Side-chain replacements in a minibinder against a bacterial toxin

Target, a bacterial toxin or one domain of it: MKFEYDQAKSEANVVKHGISLEEAKVLWSMPESVEIKARSIGEERLMIINRLEGKFYSCVFTRRGEAVRLISFRRSRKYEEELFYGKIRKSQIH

Starting minibinder, 63 residues: DEDDYGFIEYIKFKLKDGKYTIVYVEIEPNGEDNKPKIKRMEAESEEGREYEEYIKEVFKRFF

Co-folded model of the target and the binder:
């Protein structure tokens, strides 16, 4: 998996959210995830949601060829966490 | 806004066994109180239908 991002945007993300875009790469290395694709006319906009060390994080990204372009990385909103928990509840029913 | 992703087209649930399921979502932007509301949902498979009700519950709670 190839990743790219604008270094200035990664620095802005640290100022705004306390974490860098480089740190978001780990979300793609995990076995489970929730991915949201937004309706768009131009460039795709997607979000991946995952849990790291008991906390939930969301990364906004787009695809460019075979690369993932990272746009924003932050703590998940509550409803984003709840979407992930739905997956856990279904798994536990077994 | 860079932190937002706009109106949802689908939600993909990736599972531990490497399988995934997709629920397609159609959003009506001018719903009750000018808030987004789910117009339609369609799971890609029967397995995904259980996710439809859960997604509706999440949206009702938070929107």
């Amino acid at each position: 998996m190839k990743f790219e991002y604008d270094q200035a945007k990664s620095e802005a993300n640290v100022v705004k959210h306390g974490i860098s875009l480089e740190e978001a790469k780990v979300l793609w290395s995990m076995p489970e995830s929730v991915e949201i694709k937004a309706r768009s006319i131009g460039e795709e906009r997607l979000m991946i949601i995952n849990r790291l060390e008991g906390k939930f994080y969301s990364c906004v990204f787009t695809r460019r060829g075979e690369a993932v372009r990272l746009i924003s990385f932050r703590r998940s909103r509550k409803y984003e966490e709840e979407l992930f928990y739905g997956k856990i509840r279904k798994s536990q029913i077994h | 806004d860079e932190d937002d992703y706009g109106f949802i087209e689908y939600i993909k649930f990736k599972l531990k066994d490497g399988k995934y399921t997709i629920v397609y979502v159609e959003i009506e932007p001018n719903g009750e109180d000018n808030k987004p509301k789910i117009k339609r949902m369609e799971a890609e498979s029967e397995e995904g239908r259980e996710y439809e009700e859960y997604i509706k519950e999440v949206f009702k709670r938070f929107f």

The site has three parts. Target residues Ser33 to Arg39 offer a strand edge that pairs with the binder's backbone from Phe7 to Lys14. The target helix from Lys78 to Lys90 meets the binder's C-terminal helix. A basic patch, including target Lys16, Arg74 and Arg77, receives the binder's acidic N-terminal loop.

All structures and effects on binding described here are computed, not measured. Each variant is built on and compared with the parent sequence, the best design up to that point.

Tyr10Met + Ile11Phe changes the binder's pairing strand, where Tyr10 lies against target Lys37 and Ile11 touches target Ile36 and Leu83. With the pair introduced, predicted affinity falls sharply. No reliable bound arrangement emerges. Phenylalanine may be too bulky between the target's strand and helix, but either replacement could be responsible.

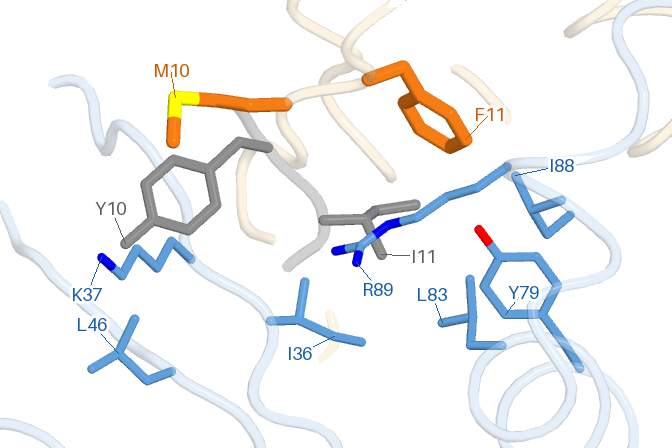
Tyr10Met + Ile11Phe, with old side chains in gray, new ones in orange and target residues, including Ile36, Lys37 and Leu83, in blue. Each close-up shows one of several predicted models, with close polar atoms joined by dashes; some don't hold up in repeat predictions, and the text doesn't count them.

Glu47Lys + Ile55Arg alters the binder's helix, where Glu47 has no lasting target contact and Ile55 grazes target Leu83. All told, this variant is predicted to bind far more weakly. Its placement is uncertain. Added positive charge near the target's lysine-bearing helix could be unfavorable, as could losing a hydrophobic side chain that may support the binder's fold.

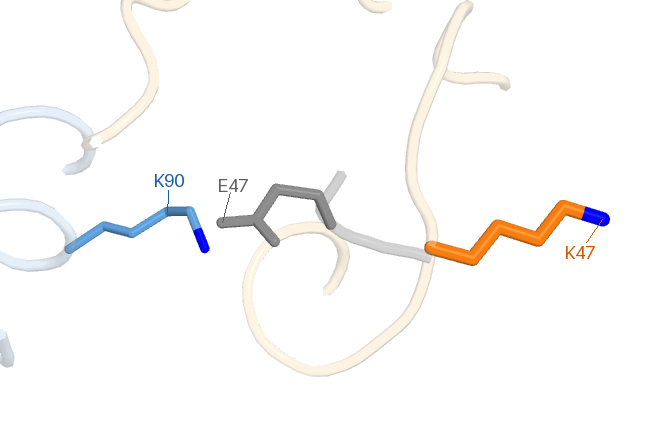
Glu47Lys overlaid on the parent's pose, with target Lys90.

Lys12Met + Lys14Gln replaces binder residues that pair with and rest against target Glu35 and Ser33, respectively. Computed affinity is greatly diminished versus the parent sequence. The complex is too uncertain for contacts to be read, though removing two positive charges beside an acidic stretch of the target is a plausible cost.

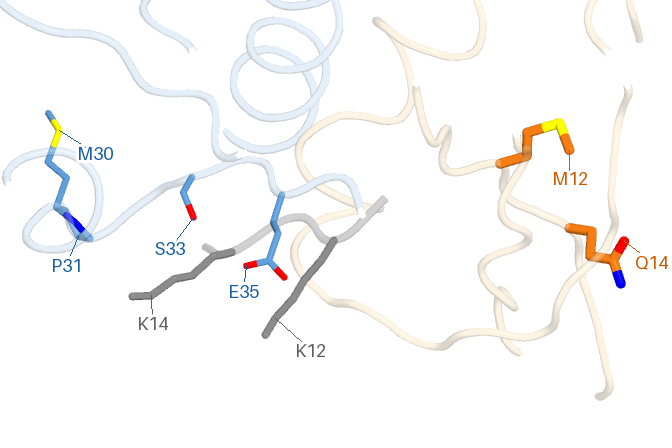
Lys12Met + Lys14Gln overlaid on the parent's pose, near target Pro31, Ser33 and Glu35.

In Asp4Leu + Lys14His, the outgoing aspartate makes a salt bridge with target Arg77 and a backbone hydrogen bond to target Arg45, while the lysine pairs with target Ser33. With these replacements, predicted affinity rises, and the variant becomes the parent sequence. Leu4 settles against target Ile36, Ala38, Arg45, Leu46 and Met47. His14 keeps the strand pairing and adds a hydrogen bond to target Glu35. Burying leucine on this largely nonpolar surface probably offsets the salt bridges that the binder's loop gives up, although the two replacements cannot be credited separately.

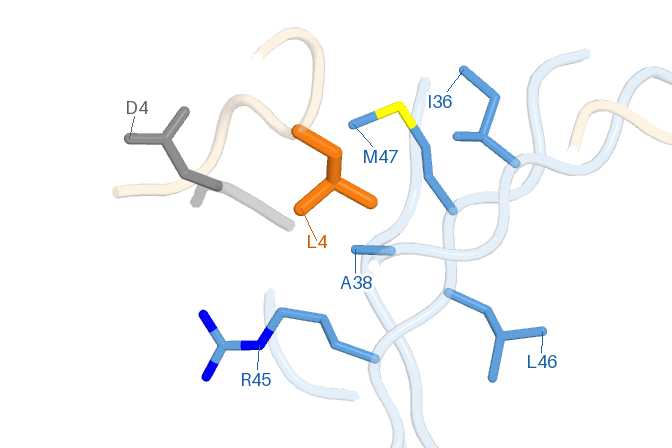
Asp4Leu among target Ile36, Ala38, Arg45, Leu46 and Met47, with the old binder overlaid on the new pose.

Gly6Glu adds a side chain where the binder's loop only brushes target Arg39. Overall, the variant is expected to bind more strongly, and it is carried forward as the parent sequence. Glu6 finds no steady partner. Elsewhere, binder His14 gains a backbone hydrogen bond to target Lys87, and Leu4 loses touch with target Ile36. These contacts do not clearly explain the gain, which might reflect a less flexible loop or general attraction to the basic surface.

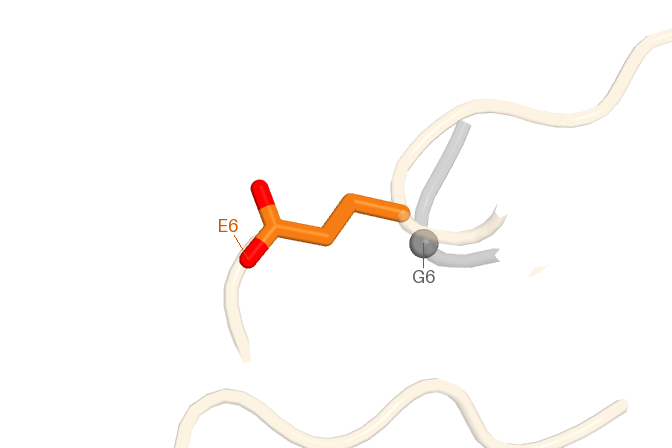
Gly6Glu, with no target residue near enough to be drawn.

Phe13Gln replaces a ring on the binder's strand that contacts target Val34 and Lys87. Modelled affinity drops far below that of the parent sequence. The binder no longer docks convincingly. As this is a single replacement, it suggests that a hydrophobic group spanning the target's strand and helix matters, and that polar glutamine cannot stand in.

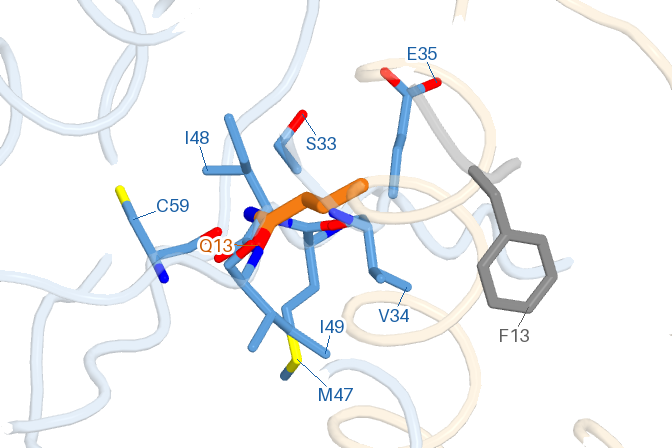
Phe13Gln overlaid on the parent's pose, with target residues including Ser33, Val34 and Glu35.

Glu2Asp + Ile8Glu changes two binder loop residues. Glu2 now forms salt bridges with target Lys16 and Arg74 and a hydrogen bond with target His17, while Ile8 leans on target Ile36. With both introduced, predicted affinity falls steeply. No dependable complex results. Aspartate may be too short for the polar network, and glutamate puts a charge against a nonpolar side chain.

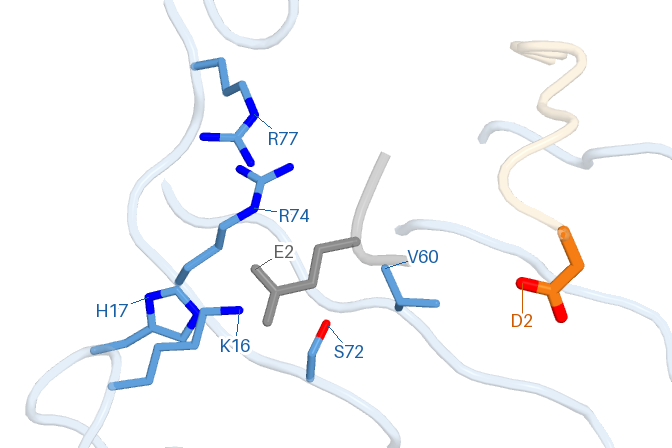
Glu2Asp overlaid on the parent's pose, near target Lys16, His17, Ser72 and Arg74.

In Leu15Phe + Phe62His, the original leucine skims target Pro31, Glu32 and Lys87, and the original phenylalanine covers target Lys78, Tyr79 and Glu82. All told, the variant is predicted to bind about as well, and the parent sequence stays. Phe15 rests on target Lys87, while His62 keeps the old ring's partners and hydrogen bonds to target Glu82. A polar ring therefore seems acceptable at binder position 62.

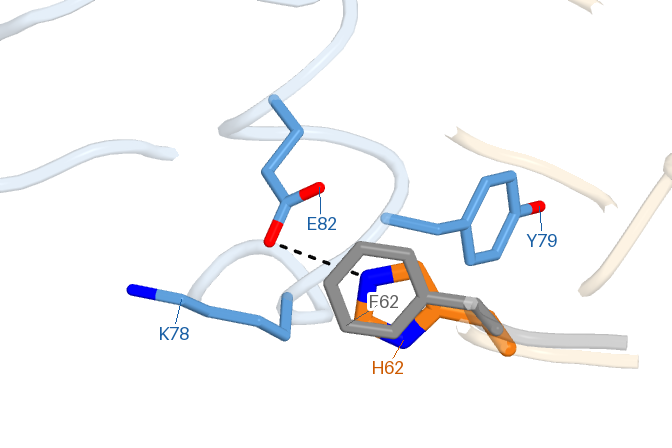
Phe62His beside target Lys78, Tyr79 and Glu82.

Tyr54Phe removes the hydroxyl from a binder residue that lies along the target helix and hydrogen bonds to its Glu82 and Gly86. Predicted affinity is essentially retained, and the replacement is not adopted. The hydrogen bonds vanish, but the ring still touches target Glu82, Leu83 and Gly86, suggesting that it supplies most of this residue's contribution.

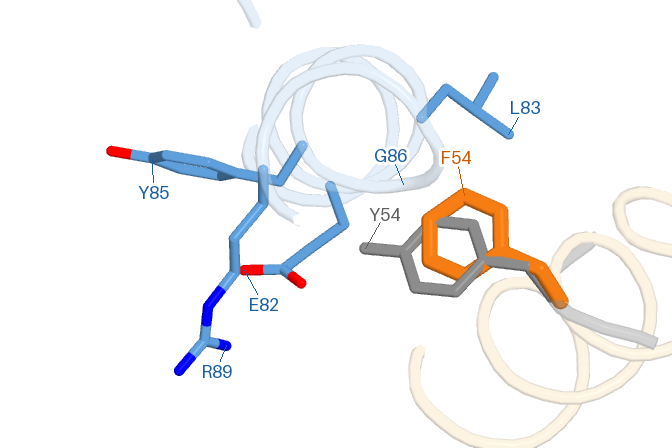
Tyr54Phe with target Glu82, Leu83 and Gly86.

Ile11Leu + Glu50Pro alters the binder's Ile11, which touches target Leu83, and its Glu50, which forms a salt bridge with target Lys90. With the two introduced, computed affinity falls a long way. The bound position is unresolved. Proline removes the charge and probably distorts the helix, though position 11 may also need isoleucine's shape.

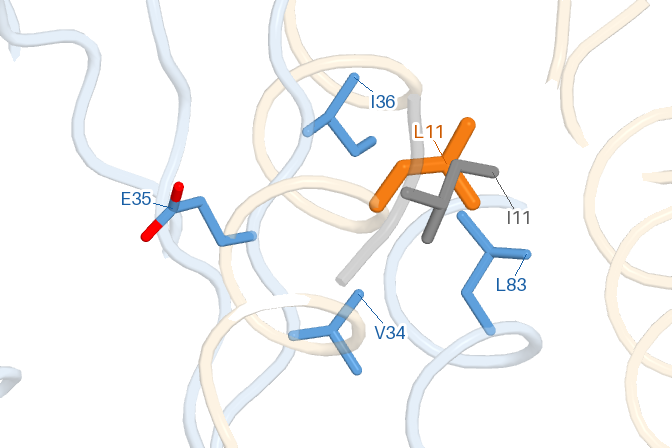
Ile11Leu overlaid on the parent's pose, near target Val34, Ile36 and Leu83.

Ile8Glu + His14Arg replaces the binder's isoleucine against target Ile36 and its histidine contacting target Ser33 and Lys87. Taken together, they give much weaker predicted binding. There is no trustworthy interface to inspect. Ile8Glu is a suspect, having appeared in an earlier large loss, but the arginine's effect is not isolated.

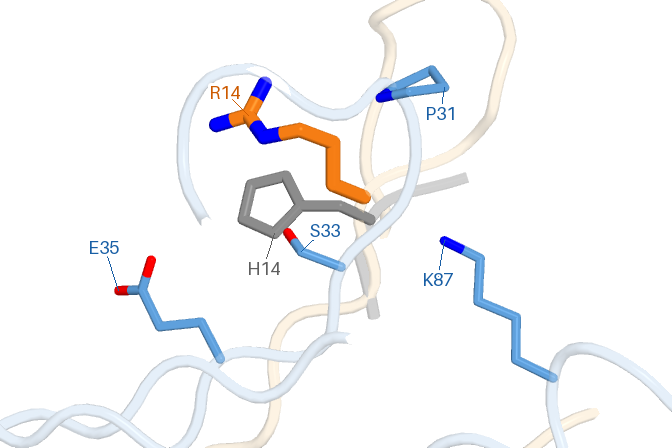
His14Arg with target Pro31, Ser33, Glu35 and Lys87.

Ile8Glu + Tyr54Phe changes the same contact with target Ile36, along with the binder's tyrosine against target Glu82, Leu83 and Gly86. Expected affinity is heavily diminished versus the parent sequence. Again, no clear binding mode appears. Because Tyr54Phe alone makes little difference, the likely cause is the charge at position 8, where a hydrophobic contact used to be.

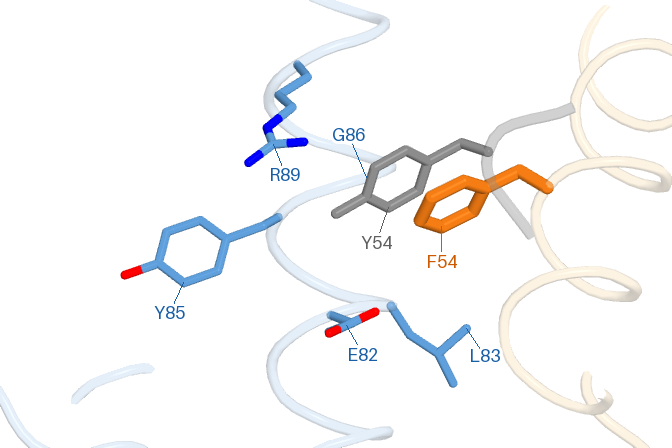
Tyr54Phe near target Glu82, Leu83, Tyr85, Gly86 and Arg89.

Glu2Lys + Lys12Phe reverses the binder charge facing target Lys16 and Arg74 and replaces the lysine paired with target Glu35. With these in place, predicted affinity falls. Lys2 has no stable target contact, although binder Asp1 takes up a salt bridge with target Arg74. Phe12 preserves the old contacts, so repulsion at the basic patch is the likelier explanation.

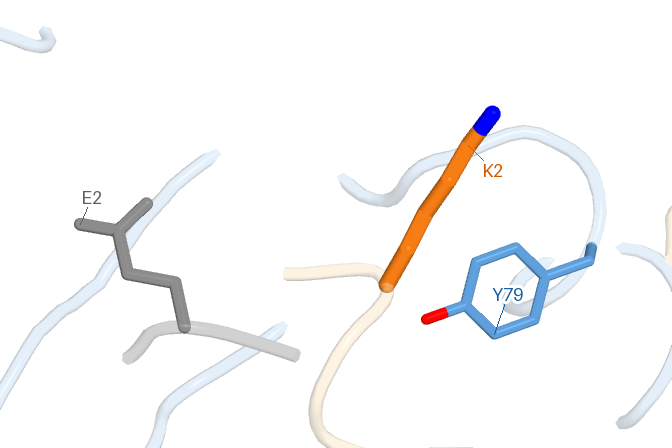
Glu2Lys with target Tyr79, the old binder overlaid on the new pose.

Tyr5Leu + Lys16Tyr changes binder loop residues that touch target Tyr79 and Glu32, respectively. All told, the variant is modelled as binding far more weakly. It cannot be placed with confidence, so contacts offer no explanation. Losing the aromatic contact with target Tyr79 is one possibility.

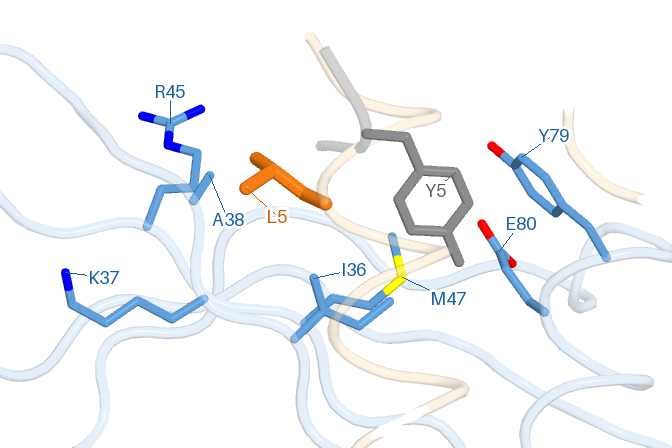
Tyr5Leu overlaid on the parent's pose, near target Ile36, Arg45, Met47 and Tyr79.

In His14Asp + Phe62Leu, the outgoing histidine contacts target Ser33 and Lys87, and the phenylalanine spans target Lys78, Tyr79 and Glu82. Predicted affinity is diminished relative to the parent sequence. Asp14 keeps the backbone bonds and adds a hydrogen bond to target Ser33. Leu62 reaches only target Tyr79, which binder Phe63 no longer touches. Thinner coverage of the helix may be responsible, as may a negative charge near target Glu32 and Glu35.

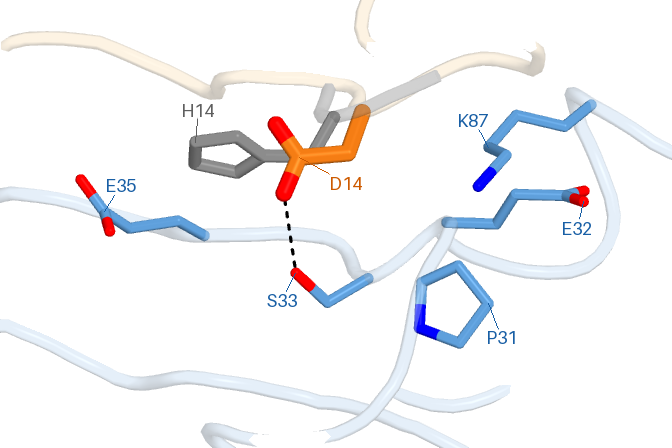
His14Asp with target Glu32, Ser33, Glu35 and Lys87.

Glu9Tyr replaces a binder residue that has backbone pairing and a salt bridge with target Lys37 and also touches target Arg39. With tyrosine introduced, predicted affinity holds about steady, and the parent sequence is kept. Tyr9 maintains the pairing and lies against both residues, so the salt bridge appears replaceable.

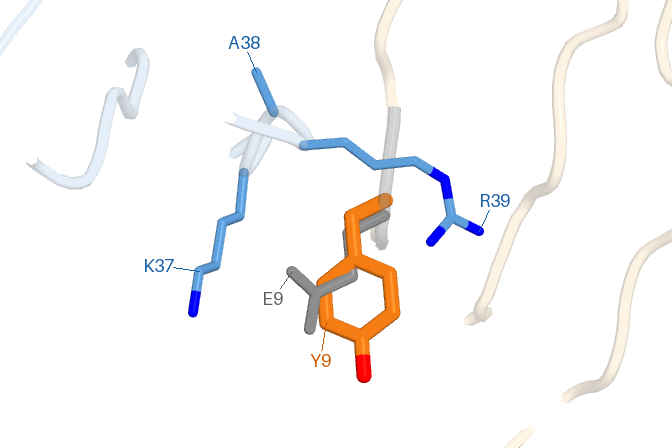
Glu9Tyr beside target Lys37, Ala38 and Arg39.

The best design by predicted affinity carries Asp4Leu + Gly6Glu + Lys14His: DEDLYEFIEYIKFHLKDGKYTIVYVEIEPNGEDNKPKIKRMEAESEEGREYEEYIKEVFKRFF

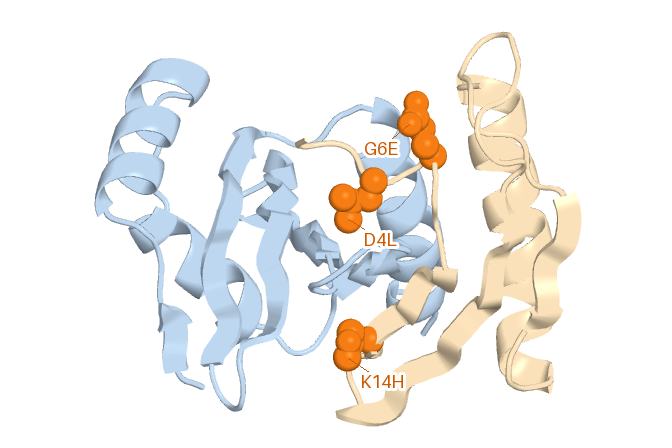
The final complex, with the target in pale blue, the binder in pale orange and side chains that differ from the start as orange spheres.

The predictions favor a binder that pairs with the target's strand edge and flanks it with hydrophobic side chains. The evidence is clearest for binder Phe13 against target Val34 and Ile8 against target Ile36, and less direct for Ile11 against target Leu83. Binder Leu4, on the surface around target Met47, and His14, beside target Ser33, are favored as a pair. The binder's N-terminal loop does best with Glu2 facing the basic patch and glutamate rather than glycine at position 6.

Along the target helix, the predictions favor rings at binder positions 54 and 62, with some freedom in their polar groups, and on the strand, position 9 accepts glutamate or tyrosine. They argue against a negative charge at position 8 and a polar replacement at 13. On the weaker evidence of paired replacements, they also discourage lysine at 2, leucine at 5 or 62, proline at 50 and added positive charge at 47 and 55.